# Nanobody designs against a Bacillota Mrr-like domain

The target is the restriction system protein Mrr-like N-terminal domain-containing protein from Bacillota.

Target sequence: MGHKNYYFPEKNVLKEATIEAIKELGGTATTQQINTKVAELLKLSEEILTLEDESGIGTMYEYRMRWIRTELKGKILNPKRGIWVLPEDKE

Starting nanobody, numbered sequentially along the chain: QVQLVESGGGLVQPRGSLRLSCAASGFTVSKYAMSWYRQAPGKEREMVSTILGSLGGTNYSDSVKGRFTISRDNAKNTVYLHMNSLKPEDTAVYYCNAFLRGSNPWGQGTQVTVSS

Here is the predicted structure of the unmutated complex.
Amino acid sequence: MGHKNYYFPEKNVLKEATIEAIKELGGTATTQQINTKVAELLKLSEEILTLEDESGIGTMYEYRMRWIRTELKGKILNPKRGIWVLPEDKE
Amino acid sequence: QVQLVESGGGLVQPRGSLRLSCAASGFTVSKYAMSWYRQAPGKEREMVSTILGSLGGTNYSDSVKGRFTISRDNAKNTVYLHMNSLKPEDTAVYYCNAFLRGSNPWGQGTQVTVSS
Repeated sequence: MGHKNYYFPEKNVLKEATIEAIKELGGTATTQQINTKVAELLKLSEEILTLEDESGIGTMYEYRMRWIRTELKGKILNPKRGIWVLPEDKE
Repeated sequence: QVQLVESGGGLVQPRGSLRLSCAASGFTVSKYAMSWYRQAPGKEREMVSTILGSLGGTNYSDSVKGRFTISRDNAKNTVYLHMNSLKPEDTAVYYCNAFLRGSNPWGQGTQVTVSS
């Protein structure tokens, strides 16, 4: 009511874009590479990308994407801090 | 050769509907993000909608959300923009764009004119 509407894509779209981003980056990517590629894939506006979170430490986008990666655990792997990997079904 | 051909534009009354088509050749549309942009006279080209390659997740600009729907037909290698509740400010040349590795090809555009 007292806040502007924030039109982030649905969680499932952000999850799909995350997996697609890692795939396009060769199957392994840093957190920053993922967030940049997802924004490119979904054509997210600068307004969305720069909106500060309530903590003031970072952006709502970074916060939302952290939760997206958390919800994708088991579908993406985090073998090292800040490094994300798609598991391979074959070779 | 990569080619994008837009079609389906025309003159339509306010509150009307129109379906644009983007026929692609030289690549598979379901493997890449595909987007619609538009450019009105005297304005810069603006993003309208995008569809992701794998599962077809979509994103829309605020100005068209709830009125336009992007979709694709993989058998025809074609992306669509279903436009409903059209307004005079939707008048523009609409362009299809593919987000390929190493290039972002554009079509030549199709004119949409919304007038009473």

All structures and binding effects here were computed, and experiments might show something different.

## 1. L52D

L52D was predicted to impair binding severely. The binder's L52, in CDR2, had rested against target E16, A17, L41 and L42, and the variant could not be placed reliably. Aspartate probably suited this spot poorly because it removed a hydrophobic contact and brought a negative charge beside E16.

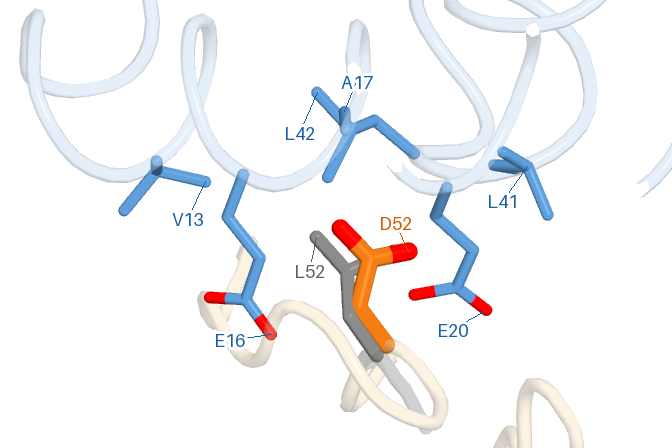
L52D overlaid on the earlier pose near target E16, A17, L41 and L42, with the old side chain gray, the new one orange and target residues blue. The close-ups each come from a single predicted structure, whose polar contacts are dashed; the description keeps to bonds found in a majority of the models.

## 2. L52A+G56N

L52A+G56N ranked far lower than the starting design. No dependable pose emerged. Alanine would fill less of the space against target L41 and L42, while asparagine might distort CDR2 where the G56 backbone had hydrogen-bonded to target E16. Either swap could have been responsible.

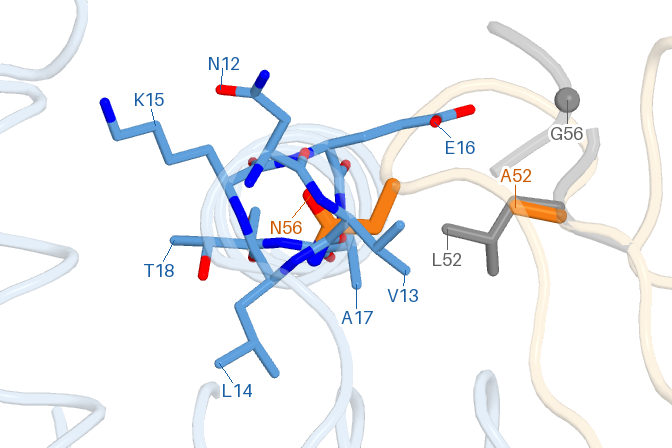
L52A+G56N overlaid on the earlier pose, near target V13, E16 and A17.

## 3. G53S+S54L

The calculation favored G53S+S54L, which became the best design so far. Binder S53 kept the backbone hydrogen bond to target E20 and added one from its hydroxyl. L54 gave up serine's side-chain bond to target E16, but bonded to E16 and E20 through its backbone and lay against E16 and I19.

Elsewhere, binder L52 gained contact with target E20, Y37 with target K43, and F99 with target K37. The added polar and hydrophobic contacts plausibly both helped, though the swaps were not tested apart.

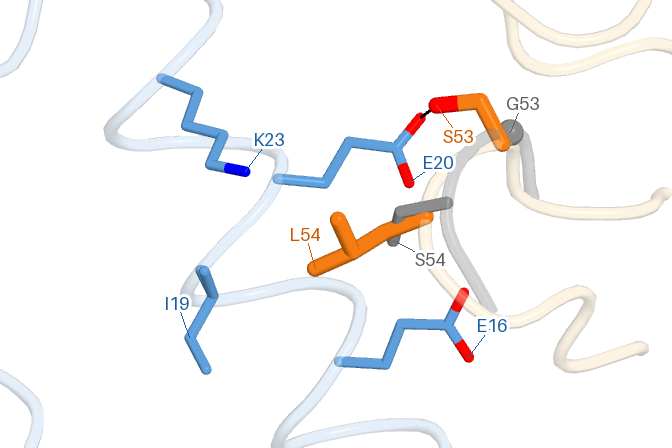
G53S+S54L beside target E16, I19, E20 and K23.

## 4. A33S+L55G

A33S+L55G was expected to be a much weaker binder than design 3. In CDR1, S33 formed a hydrogen bond to the backbone of target L41, which alanine had only grazed. G55, however, lost leucine's backbone bond and close contact with target E16. The bond from binder G56 to E16 also disappeared, as did the contacts of L52 with target E20 and F99 with target E40. A loosened CDR2 may have outweighed the new bond.

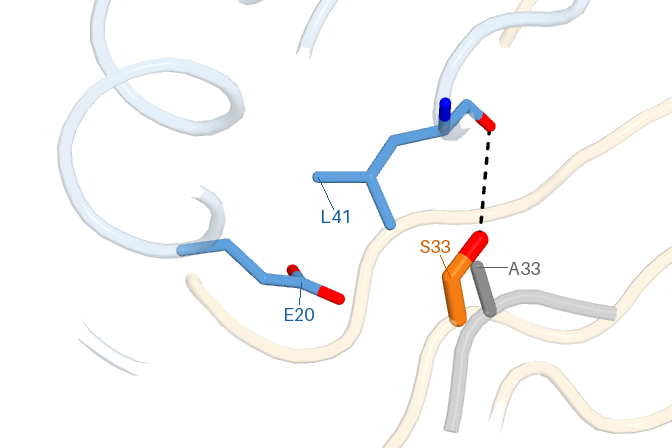
A33S beside target E20 and L41.

## 5. T50I+L54V

T50I+L54V was strongly disfavored by the calculation. Its position on the target was uncertain. Binder T50 had hydrogen-bonded to the backbone of target L41 and touched L42, and isoleucine has no hydroxyl to make that bond. The shorter valine at 54 might also have fallen short of target I19.

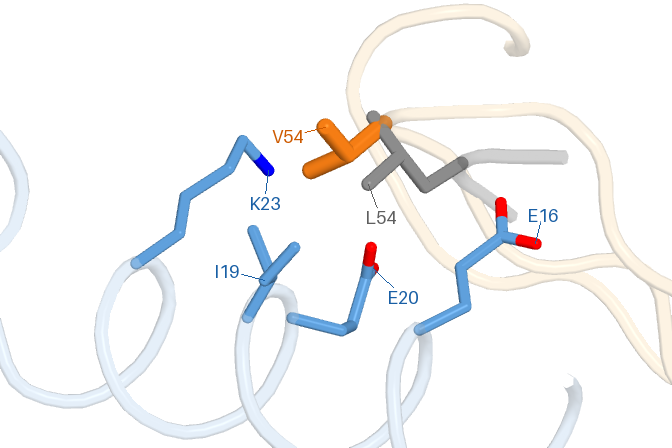
L54V beside target E16, I19, E20 and K23.

## 6. T50M+T58M

T50M+T58M was predicted to bind far more weakly than design 3. The complex could not be modelled with confidence. Methionine also removed the hydroxyl at binder position 50, and added length beside target L42. T58 had only brushed target V13, making position 50 the likelier cause, although the pairing left this unproven.

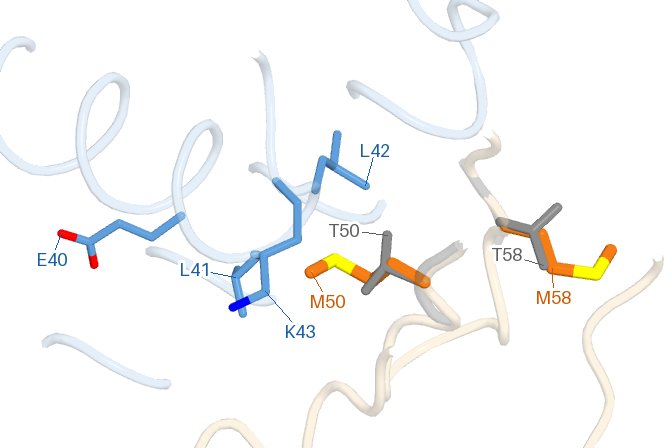
T50M+T58M overlaid on the earlier pose, near target L41, L42 and K43.

## 7. L55S

L55S ranked far below the best design so far. The binder's L55 had lain against target E16 while its backbone bonded to the same residue, and with serine no reliable pose remained. Serine could still offer the backbone bond, so the result suggested that a longer side chain was needed to support the loop.

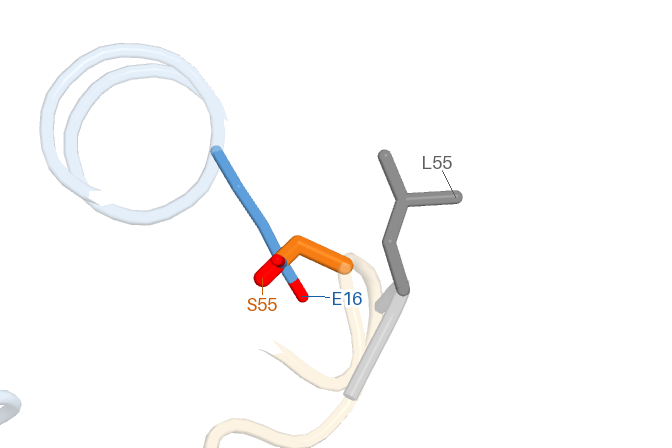
L55S overlaid on the earlier pose, beside target E16.

## 8. L54F+G57V

The calculation strongly disfavored L54F+G57V. It found no convincing arrangement of the two proteins. Phenylalanine put a rigid ring where leucine had fitted against target E16 and I19. Valine restricts the backbone far more than glycine and may have disrupted the bond from binder position 57 to E16.

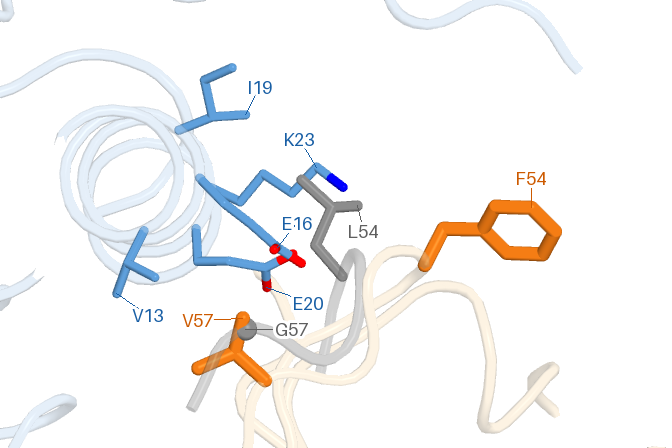
L54F+G57V near target V13, E16, I19 and E20.

## 9. L55R+F99Y

L55R+F99Y was predicted to impair binding greatly. Arginine might have been expected to complement target E16, but the variant had no trustworthy pose. Tyrosine added a hydroxyl to the CDR3 ring that had touched target K37, E40 and L41. The earlier contacts did not explain the loss or show which swap caused it.

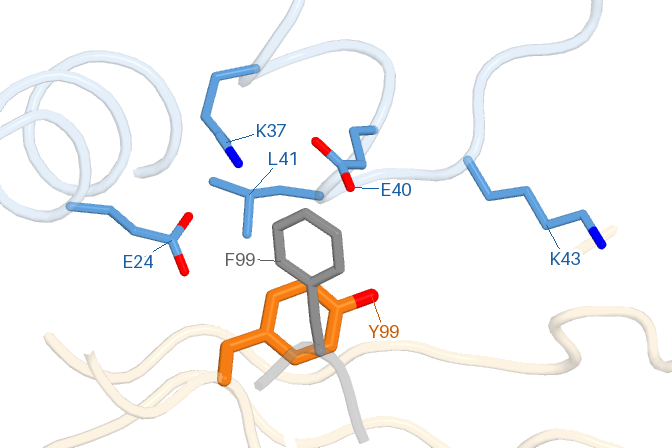
F99Y near target K37, E40, L41 and K43.

## 10. L52G+L55W

L52G+L55W was expected to be a far weaker binder than design 3. Its placement was unresolved. Glycine removed the side chain that had spanned target E16, A17, E20, L41 and L42, probably leaving a gap at the center of the interface. Tryptophan may also have been too bulky beside E16.

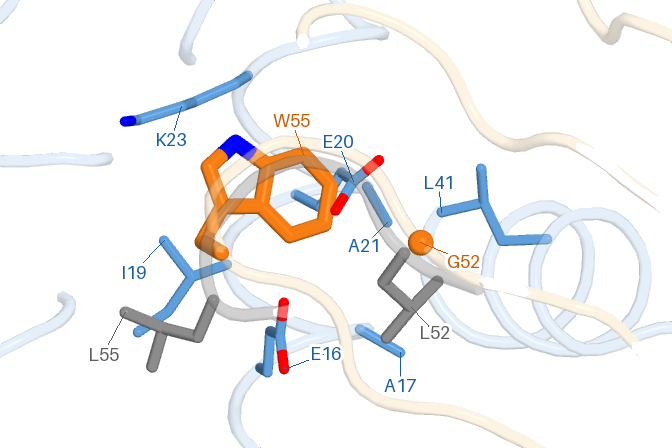
L52G+L55W overlaid on the earlier pose, near target E16, A17, E20 and L41.

## 11. G56K

G56K ranked much lower than design 3. Although it brought a positive charge near target E16, it yielded no reliable pose. The binder's G56 had bonded to E16 through its backbone, and the turn may depend on a conformation that glycine adopts more easily than other residues.

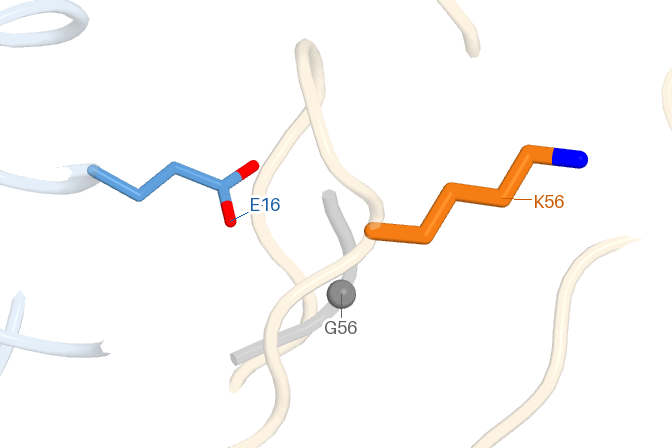
G56K beside target E16.

## 12. G57R

G57R was predicted to bind much more weakly. Binder G57 had also made a backbone bond to target E16, and the arginine variant could not be docked with confidence. Loop shape or limited room probably mattered more here than an opposite charge.

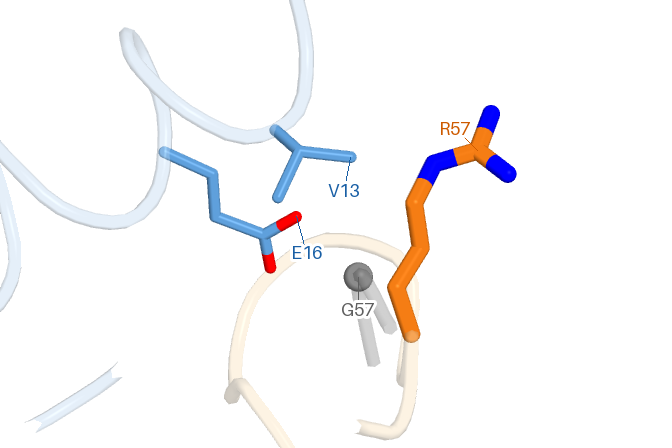
G57R beside target V13 and E16.

## 13. L52W+L54W

L52W+L54W was heavily disfavored by the calculation. No credible pose was found. The binder's leucines had fitted against the target helix bearing E16, with L52 also reaching L41 and L42. Tryptophans may have crowded these sites and held the CDR2 backbone away from E16 and E20.

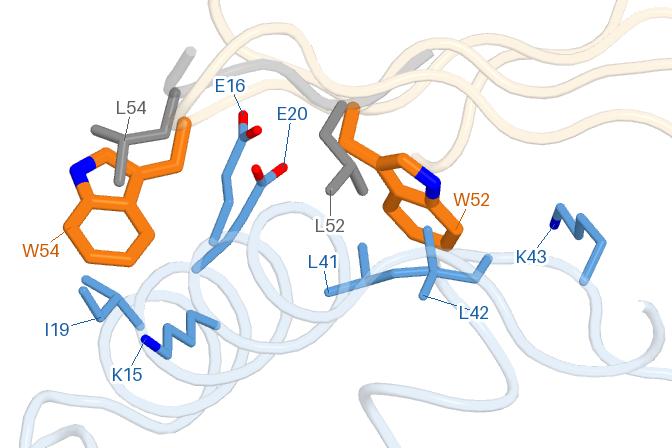
L52W+L54W overlaid on the earlier pose, near target E16, I19, E20, L41 and L42.

## 14. S35T+L55K

S35T+L55K was predicted to improve binding and replaced design 3 as the best design so far. In CDR1, T35 settled against target K43, which serine had scarcely reached, while binder Y37 lost its contact there. K55 preserved both the backbone bond and the side-chain contact with target E16, despite approaching the like charge of target K75.

Lysine's long carbon chain could plausibly stand in for leucine, and its charge may suit E16, though no salt bridge was identified. The gain could have come from either swap.

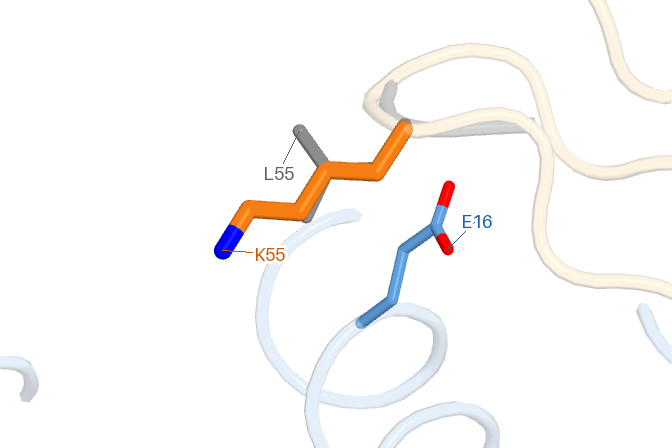
L55K beside target E16.

## 15. F99S

F99S was predicted to bind more tightly than design 14 and was carried forward. This CDR3 swap gave up the ring's contacts with target K37, E40 and L41 and formed a hydrogen bond to target K43. As the only change, it suggested that a small polar residue suited this charged patch better than phenylalanine.

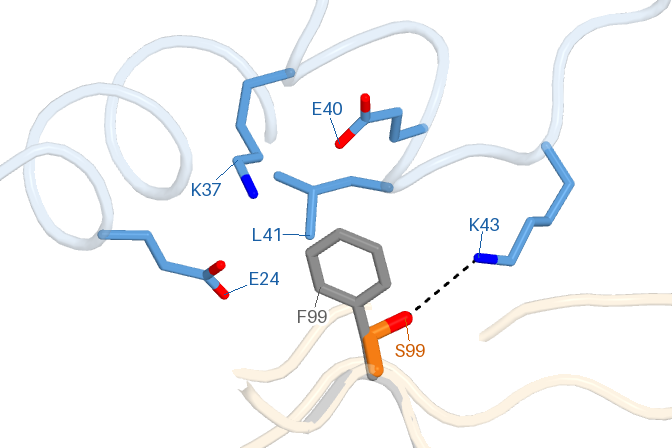
F99S near target K37, E40, L41 and K43.

## 16. L52Y+G57A

L52Y+G57A ranked far lower than design 15. Its binding geometry was left uncertain. Tyrosine may have overfilled the site that binder L52 occupied between target A17, L41 and L42. Even alanine's methyl group could also have disturbed the turn where G57 had bonded to target E16.

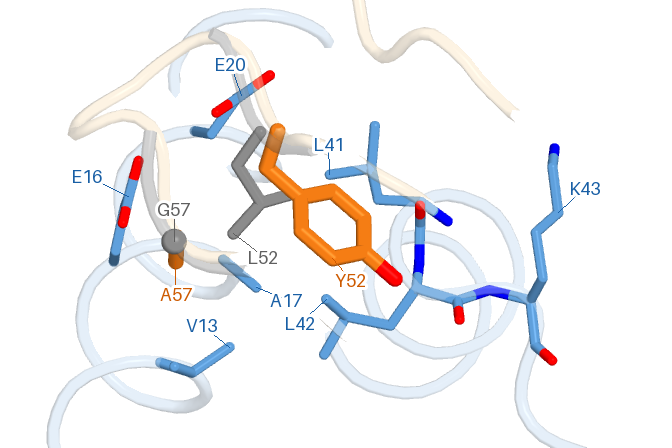
L52Y+G57A overlaid on the earlier pose, near target E16, A17, L41 and L42.

## 17. S53G+K55G

S53G+K55G was expected to be a much weaker binder than the best design so far. G53 retained the backbone bond to target E20 but lost the hydroxyl bond, and G55 made only glancing contact with target E16. Binder L54 and G56 lost interactions with E16, and L52 lost its contact with E20. The losses at L52 and G56 echoed design 4, suggesting that glycine at 55 loosened the surrounding loop.

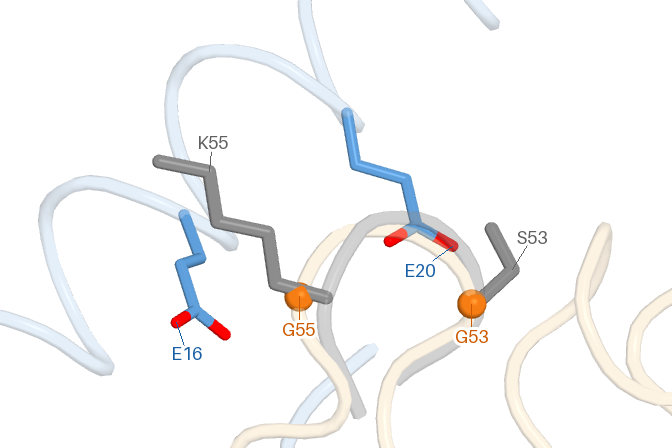
S53G+K55G beside target E16 and E20.

## 18. K55E+G57S

The calculation strongly disfavored K55E+G57S. Both residues kept their backbone bonds to target E16, and S57 added a side-chain bond to it and contacts with V13 and E16. Binder Y37 and N59 also gained contacts, with target K43 and P9 respectively.

However, E55 placed a negative charge next to E16, binder T50 lost its hold on target L41 and L42, and L52 lost contact with E20. Repulsion and a shifted loop probably outweighed the additions.

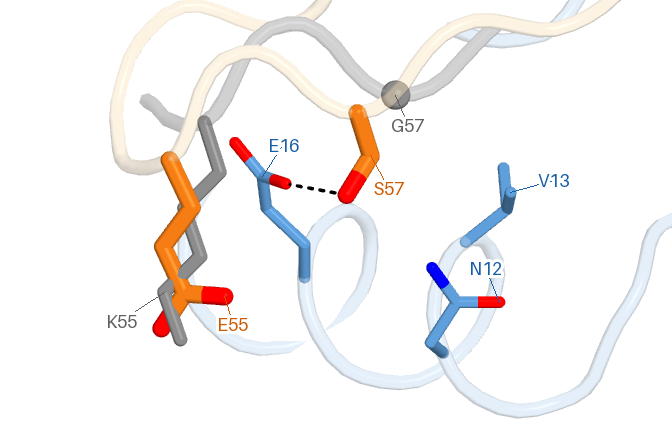
K55E+G57S near target N12, V13 and E16.

## 19. L52K+L54Y

L52K+L54Y was predicted to impair binding sharply relative to design 15. The variant had no well-defined pose. Lysine would bring a charge into the partly hydrophobic site by target L41 and L42, and tyrosine might not fit where leucine had lain along target E16, I19, E20 and K23.

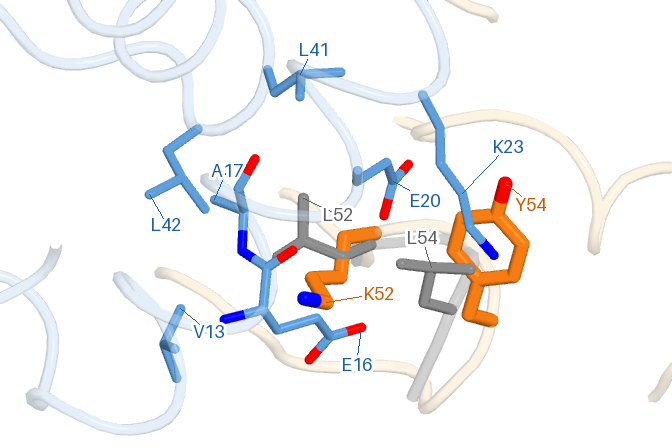
L52K+L54Y overlaid on the earlier pose, near target E16, E20, K23, L41 and L42.

## What the predictions favor

Design 15, carrying S35T+G53S+S54L+L55K+F99S, was the best overall. It ranked far higher than the starting nanobody, and its interface was modelled with confidence.

Final sequence: QVQLVESGGGLVQPRGSLRLSCAASGFTVSKYAMTWYRQAPGKEREMVSTILSLKGGTNYSDSVKGRFTISRDNAKNTVYLHMNSLKPEDTAVYYCNASLRGSNPWGQGTQVTVSS

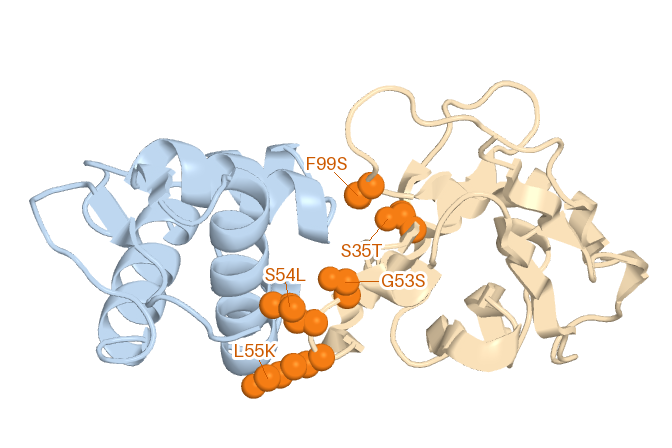
The final complex, with the target pale blue, the binder pale orange and side chains that differ from the start as orange spheres.

The predictions favored a CDR2 loop that offered backbone hydrogen bonds from positions 53 to 57 to target E16 and E20. They favored leucine at binder position 52, bridging that helix and target L41 and L42. Serine at 53, bonding to E20, and leucine at 54, against I19, were favored as a pair. Position 55 accepted leucine or lysine along E16, and glycine remained the choice at 56 and 57.

Around target L41 to K43, the best design used T50 and N59 to bond to the backbone, T35 and M47 to contact K43, and a small polar S99 to bond to it. Binder D62 against target Y7 and R101 bonding to the backbone of target E24 completed the interface, though neither was varied.

The clearest swaps to avoid were aspartate at 52, serine at 55 and long basic residues at 56 or 57, each disfavored alone. Evidence from paired swaps also argued against other replacements at 52, aromatics or valine at 54, losing the hydroxyl at 50, and glycine, glutamate, arginine or tryptophan at 55.